Researcher: The target is an acyl-CoA thioester hydrolase from Cytophagales, with this sequence: MSDLLKDYPCIISQQVQWGDMDAANHVNNTVYLRYFESARVDFFNSIDFMDFTGEESVGPILAETNCKYKAPLTFPDNIKITARILPDSITEYGFTMQHVVYSEKLQRIAAEGTSRIVCYDYKNKRKALIPSNLLDKLRV

The starting design is a 68-residue minibinder: SAYGEISQIYDPEKDVLTQYEVDYDDNGNVIMIRISRLEDKILRIITFYFDADGNLLKVVEEEYDLSN

Co-folded model of the target and the binder:
Amino acid sequence: MSDLLKDYPCIISQQVQWGDMDAANHVNNTVYLRYFESARVDFFNSIDFMDFTGEESVGPILAETNCKYKAPLTFPDNIKITARILPDSITEYGFTMQHVVYSEKLQRIAAEGTSRIVCYDYKNKRKALIPSNLLDKLRV
Amino acid sequence: SAYGEISQIYDPEKDVLTQYEVDYDDNGNVIMIRISRLEDKILRIITFYFDADGNLLKVVEEEYDLSN
Repeated sequence: MSDLLKDYPCIISQQVQWGDMDAANHVNNTVYLRYFESARVDFFNSIDFMDFTGEESVGPILAETNCKYKAPLTFPDNIKITARILPDSITEYGFTMQHVVYSEKLQRIAAEGTSRIVCYDYKNKRKALIPSNLLDKLRV
Repeated sequence: SAYGEISQIYDPEKDVLTQYEVDYDDNGNVIMIRISRLEDKILRIITFYFDADGNLLKVVEEEYDLSN
């Protein structure tokens, strides 16, 4: 595994699936966003952001995401997908995460991008403040 | 070659999802731009195709009703 991933506290491993590819014989563009989602959800679980107590209506919403794909991924391949908080991106309502997809077959970064996360009150349908107990976990 | 970018923007107030895609040729020229908007279960897509000199070759517009 390359030193390229050294600054990422969350790294997950998975295999490219045959069904991830489209008729162009490489992983479809939108599938890269699902790869980012997998690492993001793993990160959220690690800080209990996905663990609502049933009465809470505040949770994360993906306001924006982007991906630049720099090399085509093909089946078979083992990939690493990363997530980290950009510390300077934290506001009272949200934060930006950075992602990389590393291909073991190609021995390089195949894609990179970001996810903008906003805390959202689903009951009242408006932005919500990041819970104070969560803020301490985001800054690590 | 398969070089490109994709982004999505979600407006939770209006429940609108917008997607932007760009494909490049091997020389970095834009050869396709696709803009998709999903609102009220109606998916609207507009795709622009370009030659290597930046001339617009074709515009394709599509609309799908995703409701039952």

Where does it sit?

Modeller: Along a target strand and the following loop, from Ile61 to Pro72, beside a helix bearing Asn29, Thr30 and Leu33. The binder's first strand pairs with the backbone of target Ala63, Thr65, Cys67 and Tyr69. All structures and binding changes here are computed, not measured. Each trial modifies the best design so far, the template.

Researcher: Would Q8R help or hurt the interaction?

Modeller: Hurt, and badly, the prediction says. Binder Gln8, in the first strand, lies against target Leu33 and Thr65. With arginine, no reliable complex emerges, so the contacts cannot say why. The template stays.

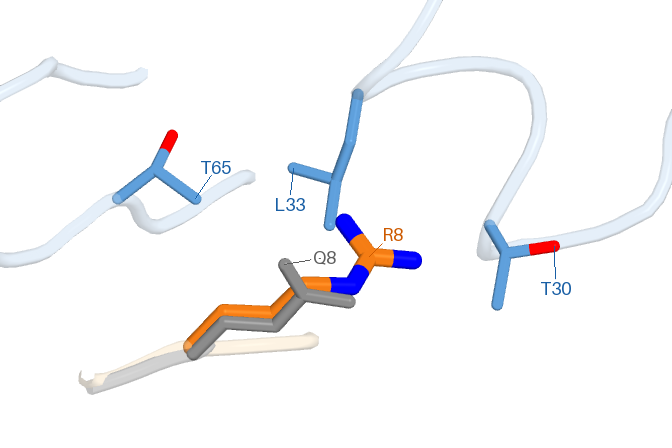
Q8R near target Thr30, Leu33 and Thr65, with the old side chain gray, the new orange and target residues blue. Only one of the repeated predictions is pictured each time, with dashes for its possible hydrogen bonds; a bond that most other predictions lack is treated as absent in the text.

Researcher: Does I6H/Q8E/I9L weaken or strengthen the association?

Modeller: It is predicted to weaken it greatly and is dropped. Binder Ile6 and Gln8 meet the target helix, while Ile9 meets target Glu64. Changing them together leaves the binder's placement uncertain, with no single substitution to blame.

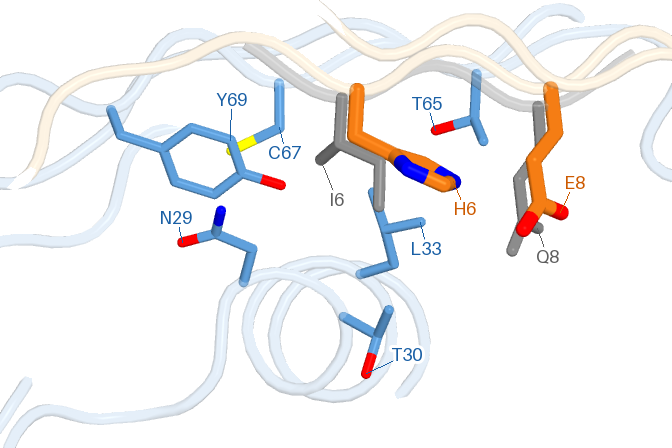
I6H and Q8E near target Asn29, Thr30, Leu33 and Thr65.

Researcher: How would A2Y change engagement with the target?

Modeller: It strengthens predicted engagement and becomes the template. Ala2, in the binder's opening loop, touches target Pro72. Tyrosine instead lies along target Lys68, Tyr69 and Lys70 and hydrogen-bonds to Glu112. Binder Tyr3 also gains a backbone bond to target Tyr69, suggesting that the ring helps extend the strand pairing.

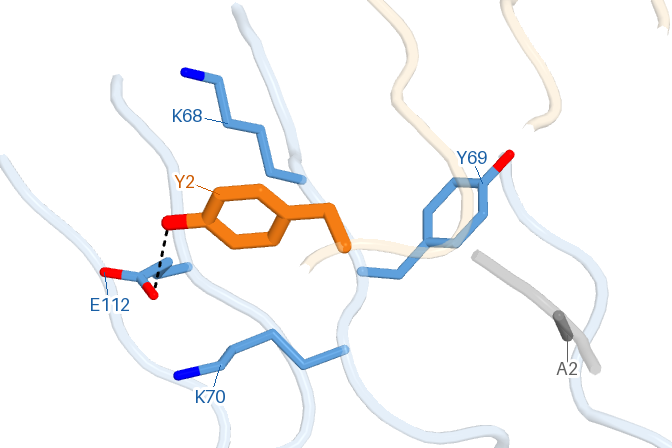
A2Y with target Lys68, Tyr69, Lys70 and Glu112.

Researcher: Would Y2A/L17I/K41G bind more weakly than the template, or more strongly?

Modeller: Far more weakly, by prediction. Binder Ala2 only grazes target Pro72, and Tyr3 loses its new backbone bond. Binder positions 17 and 41 make no lasting target contact before or after, so the missing ring is the likeliest cause.

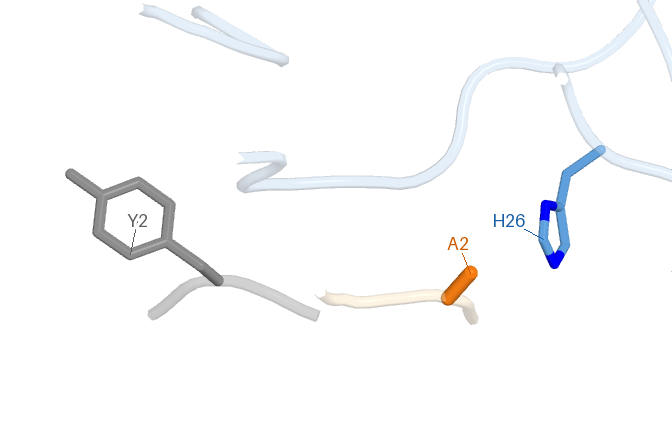
Y2A with target His26.

Researcher: Would E13G help or hurt?

Modeller: Neither, really, as modelled. This binder loop residue trades a glancing contact with target Lys125 for one with Tyr120, so little seems at stake. The template keeps Glu13.

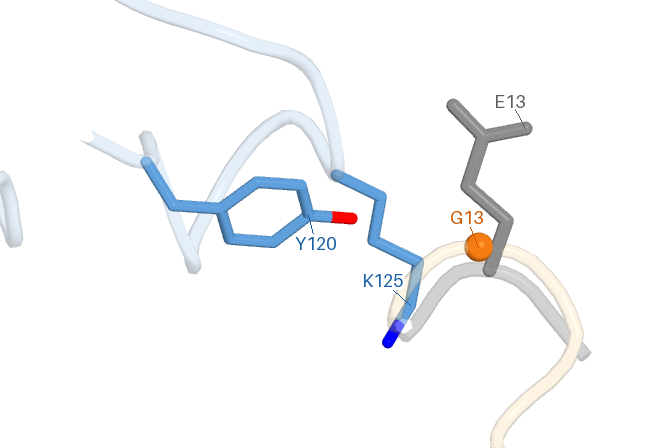
E13G with target Tyr120 and Lys125.

Researcher: Does Y2P weaken or strengthen the association?

Modeller: It sharply weakens the computed association. Proline rests on target Pro72 instead of spanning Lys68 to Lys70, and binder Tyr3 loses its backbone bond to target Tyr69. Proline probably lacks the reach of tyrosine, which stays.

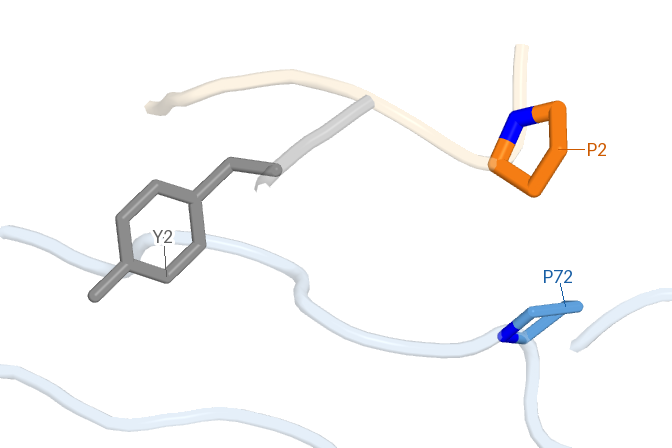
Y2P with target Pro72.

Researcher: How would I6H change engagement?

Modeller: Predicted engagement is about unchanged. Histidine keeps the backbone bond to target Cys67 and leans on Tyr69 instead of Leu33. Backbone pairing may matter more here than a nonpolar side chain. The template retains Ile6.

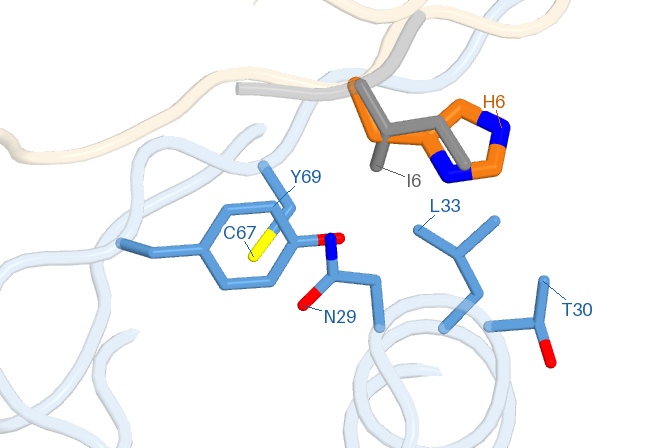
I6H with target Leu33, Cys67 and Tyr69.

Researcher: Would Y2Q/I6L/E21Y bind more weakly or more strongly?

Modeller: More weakly is the expectation, so it is set aside. Binder Leu6 adds packing against target Thr30 and Tyr69, and Tyr21, on the binder's second strand, newly reaches that same tyrosine. But binder Gln2 only brushes the target, and Tyr3 loses its backbone bond, losses that seem to outweigh the gains.

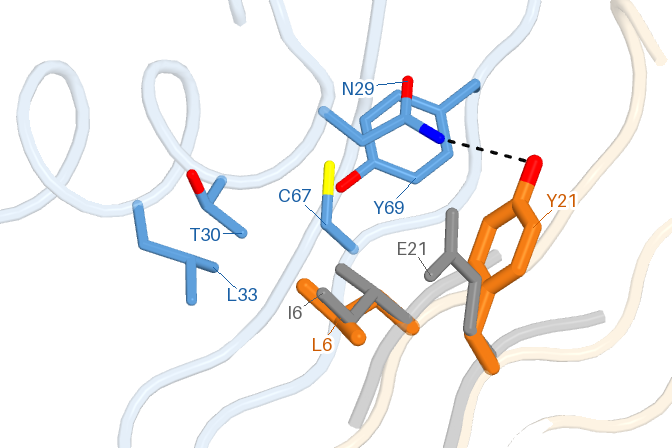
I6L and E21Y near target Thr30, Leu33 and Tyr69.

Researcher: Would S1G/Y2P/S7K help or hurt?

Modeller: Hurt, according to the prediction. Binder position 1 hardly touches the target either way. In the first strand, Lys7 replaces serine's hydrogen bond to target Asn66 with packing there and a salt bridge to target Glu64. Binder Tyr3 again loses its backbone bond, as with Y2P alone, which plausibly masks any benefit. The template stands.

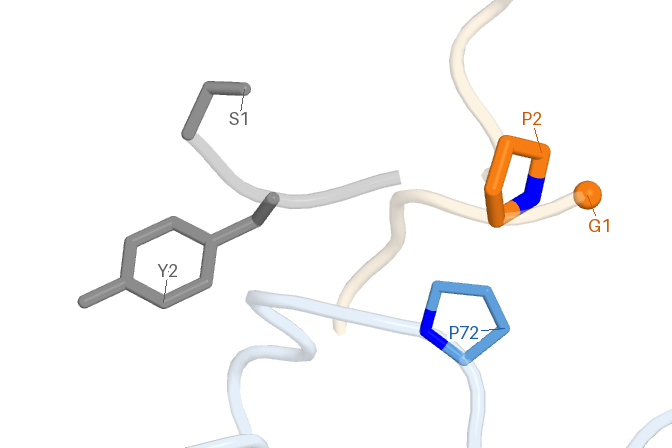
Y2P and S1G with target Pro72.

Researcher: Does E5D/P12K/E21Y weaken or strengthen the association?

Modeller: It weakens the modelled association severely and is discarded. Binder Glu5 normally lies against target Lys68, and Pro12 against target Ile61 and Tyr120, while Glu21 has no stable partner. The variant finds no dependable placement. Shortening the acid or putting charge against a hydrophobic patch could contribute.

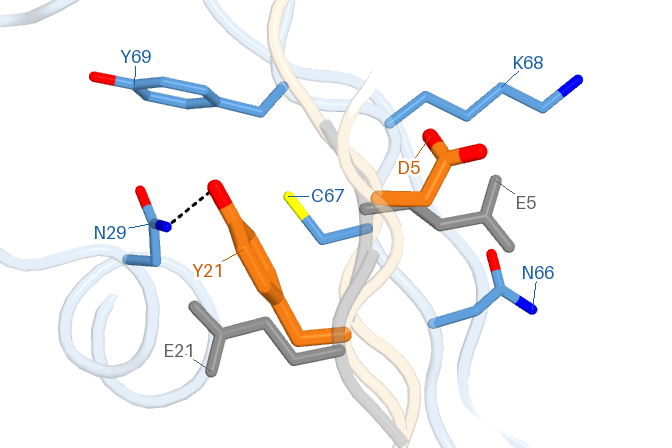
E5D and E21Y near target Asn29, Asn66, Lys68 and Tyr69.

Researcher: How would S7K/Q8R/I46R change engagement?

Modeller: It strengthens computed engagement, and all three substitutions enter the template. Binder Lys7 again packs against target Asn66 and forms a salt bridge with Glu64, an acid that serine does not reach. Binder Arg8 keeps the backbone bond to target Thr65 but loses glutamine's packing, and position 46, on the fourth strand, stays off the interface. The salt bridge is a plausible cause, though not isolated. Why Q8R is tolerated here, after faring so poorly alone, is unexplained.

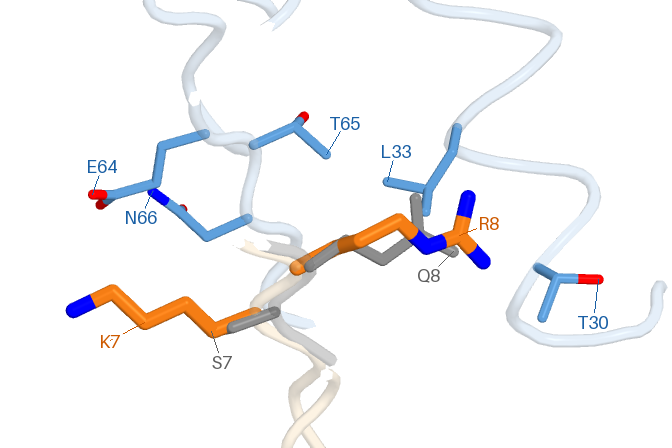
Q8R and S7K with target Leu33, Glu64, Thr65 and Asn66.

Researcher: Would G4F/R37H/R44T bind more weakly or more strongly?

Modeller: More strongly, by prediction, making this the new template. Binder Gly4 offers only a backbone bond to target Tyr69. Phenylalanine keeps it and packs against target Asn29 and Tyr69. Binder positions 37 and 44, on later strands, hold no steady target contact, so the added ring probably matters most. The gain comes although binder Tyr2 loses its hydrogen bond to target Glu112 and binder Ile6 loses some packing.

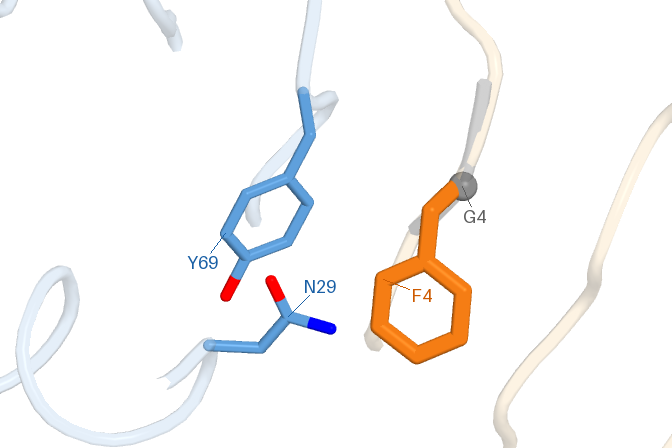
G4F with target Asn29 and Tyr69.

Researcher: Would R8E/P12M/E13K help or hurt?

Modeller: Hurt considerably, as computed, so none is kept. Binder Glu8 preserves the backbone bond, and Met12 adds target Val118 to proline's contacts. However, binder Lys13 loses glutamate's contact with target Tyr120, and binder Tyr3, Ile6 and Lys7 each shed some packing, despite new contacts with the target helix. Either charge reversal might be responsible.

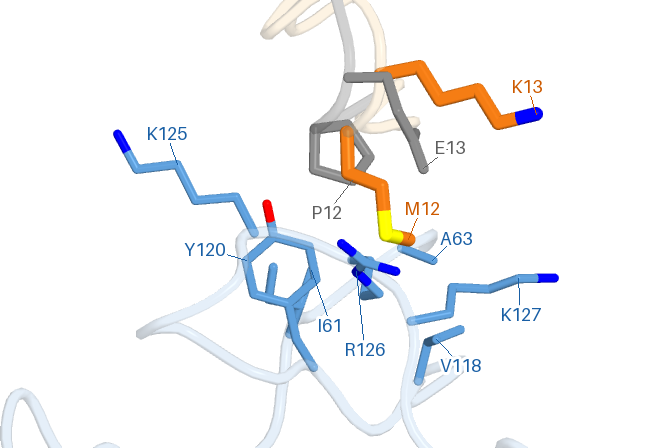
P12M and E13K near target Ile61, Val118, Tyr120, Lys125 and Arg126.

Researcher: Does Y2F/R8F/E13K weaken or strengthen the association?

Modeller: It is expected to weaken it greatly and is rejected. The binder loses the hydroxyl of Tyr2, the charge of Arg8 and the acid of Glu13, and no longer docks convincingly. Lysine might be repelled near target Lys125 and Arg126, but the effects cannot be separated.

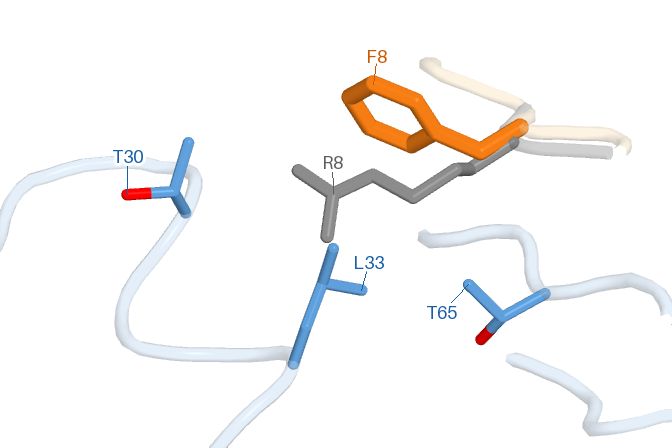
R8F with target Thr30, Leu33 and Thr65.

Researcher: How would E5Q/K7D/I9L change engagement?

Modeller: Predicted engagement falls steeply, and the template holds. The binder loses an acid beside target Lys68, swaps the lysine paired with target Glu64 for an acid, and reshapes Ile9, which also touches that glutamate. Charge repulsion is a reasonable guess, but there is no trustworthy complex to inspect.

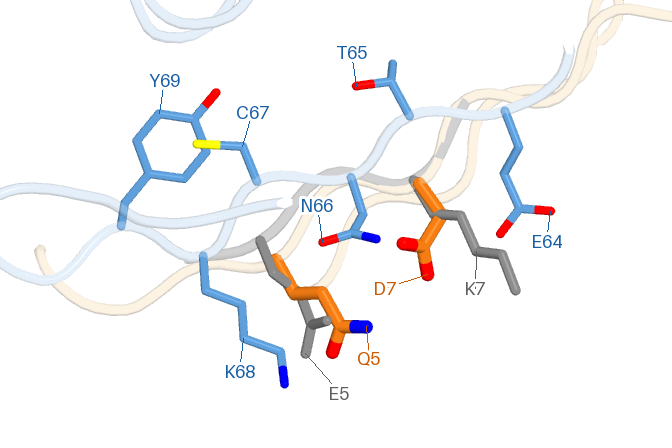
K7D and E5Q with target Glu64, Asn66 and Lys68.

Researcher: Would Y2Q/E5D/R8M bind more weakly or more strongly?

Modeller: Much more weakly, the prediction suggests, so it goes no further. Binder Tyr2 and Glu5 both touch target Lys68, and shrinking both may undermine that end of the pairing. With no settled binding mode, the part played by binder Met8 opposite target Thr65 is unknown.

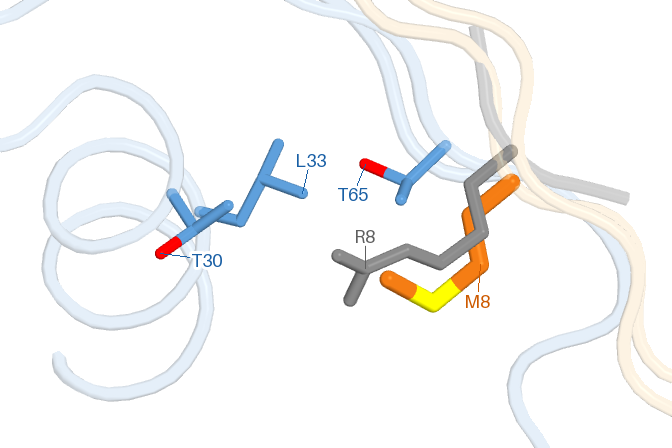
R8M with target Thr30, Leu33 and Thr65.

Researcher: Would Y3E help or hurt?

Modeller: Hurt, by a large predicted margin. Tyr3, at the start of the binder's first strand, covers target Tyr69, Lys70, Ala71 and Pro72. Glutamate merely skims the first two and loses the backbone bond, while binder Tyr2 slips off target Lys68. Despite its lysines, this surface apparently prefers a broad ring here to an opposite charge. Tyr3 stays.

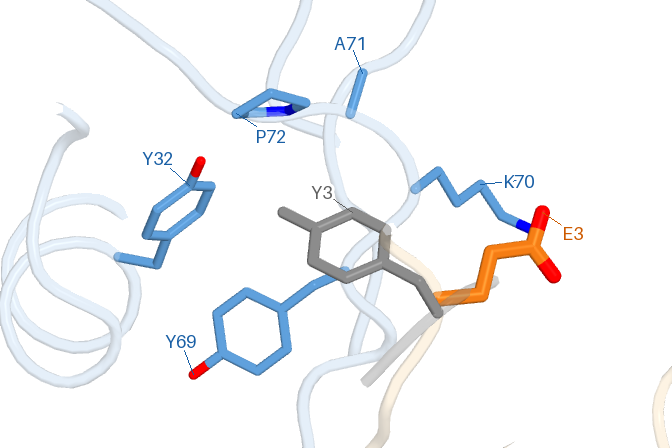
Y3E with target Tyr69, Lys70, Ala71 and Pro72.

Researcher: Which design is best overall?

Modeller: The one carrying A2Y/G4F/S7K/Q8R/R37H/R44T/I46R. Its interface is confidently modelled, and it is predicted to bind far better than the start: SYYFEIKRIYDPEKDVLTQYEVDYDDNGNVIMIRISHLEDKILTIRTFYFDADGNLLKVVEEEYDLSN

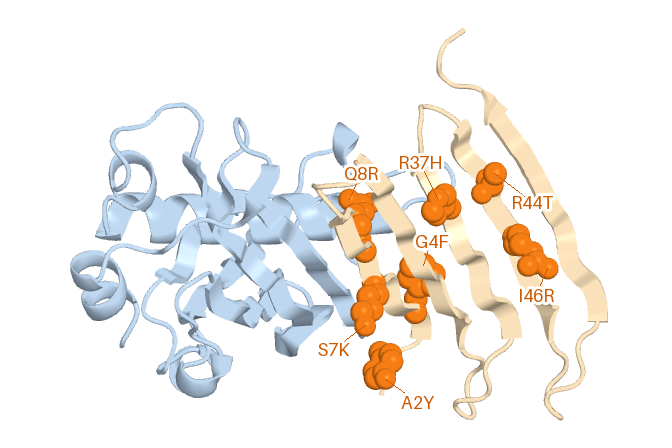
The final complex, with the target pale blue, the binder pale orange and side chains that differ from the start as orange spheres.

Researcher: What does this target want from a binder?

Modeller: The predictions favor a strand paired with target Ala63, Thr65, Cys67 and Tyr69, led by aromatic residues at binder positions 2, 3 and 4 that gather around target Tyr69. Single substitutions support Tyr2 and Tyr3. Binder Phe4, and Lys7 facing target Glu64, are supported only in combination with other changes.

The best design also keeps Glu5 beside target Lys68, Ile9 beside target Glu64, and Pro12 against target Ile61 and Tyr120. Binder position 6 accepts isoleucine or histidine, while arginine at 8 depends on context. The predictions argue against removing the aromatic rings at binder positions 2 and 3 and, more tentatively, against an acid at 7, a shortened acid at 5 or lysine at 13.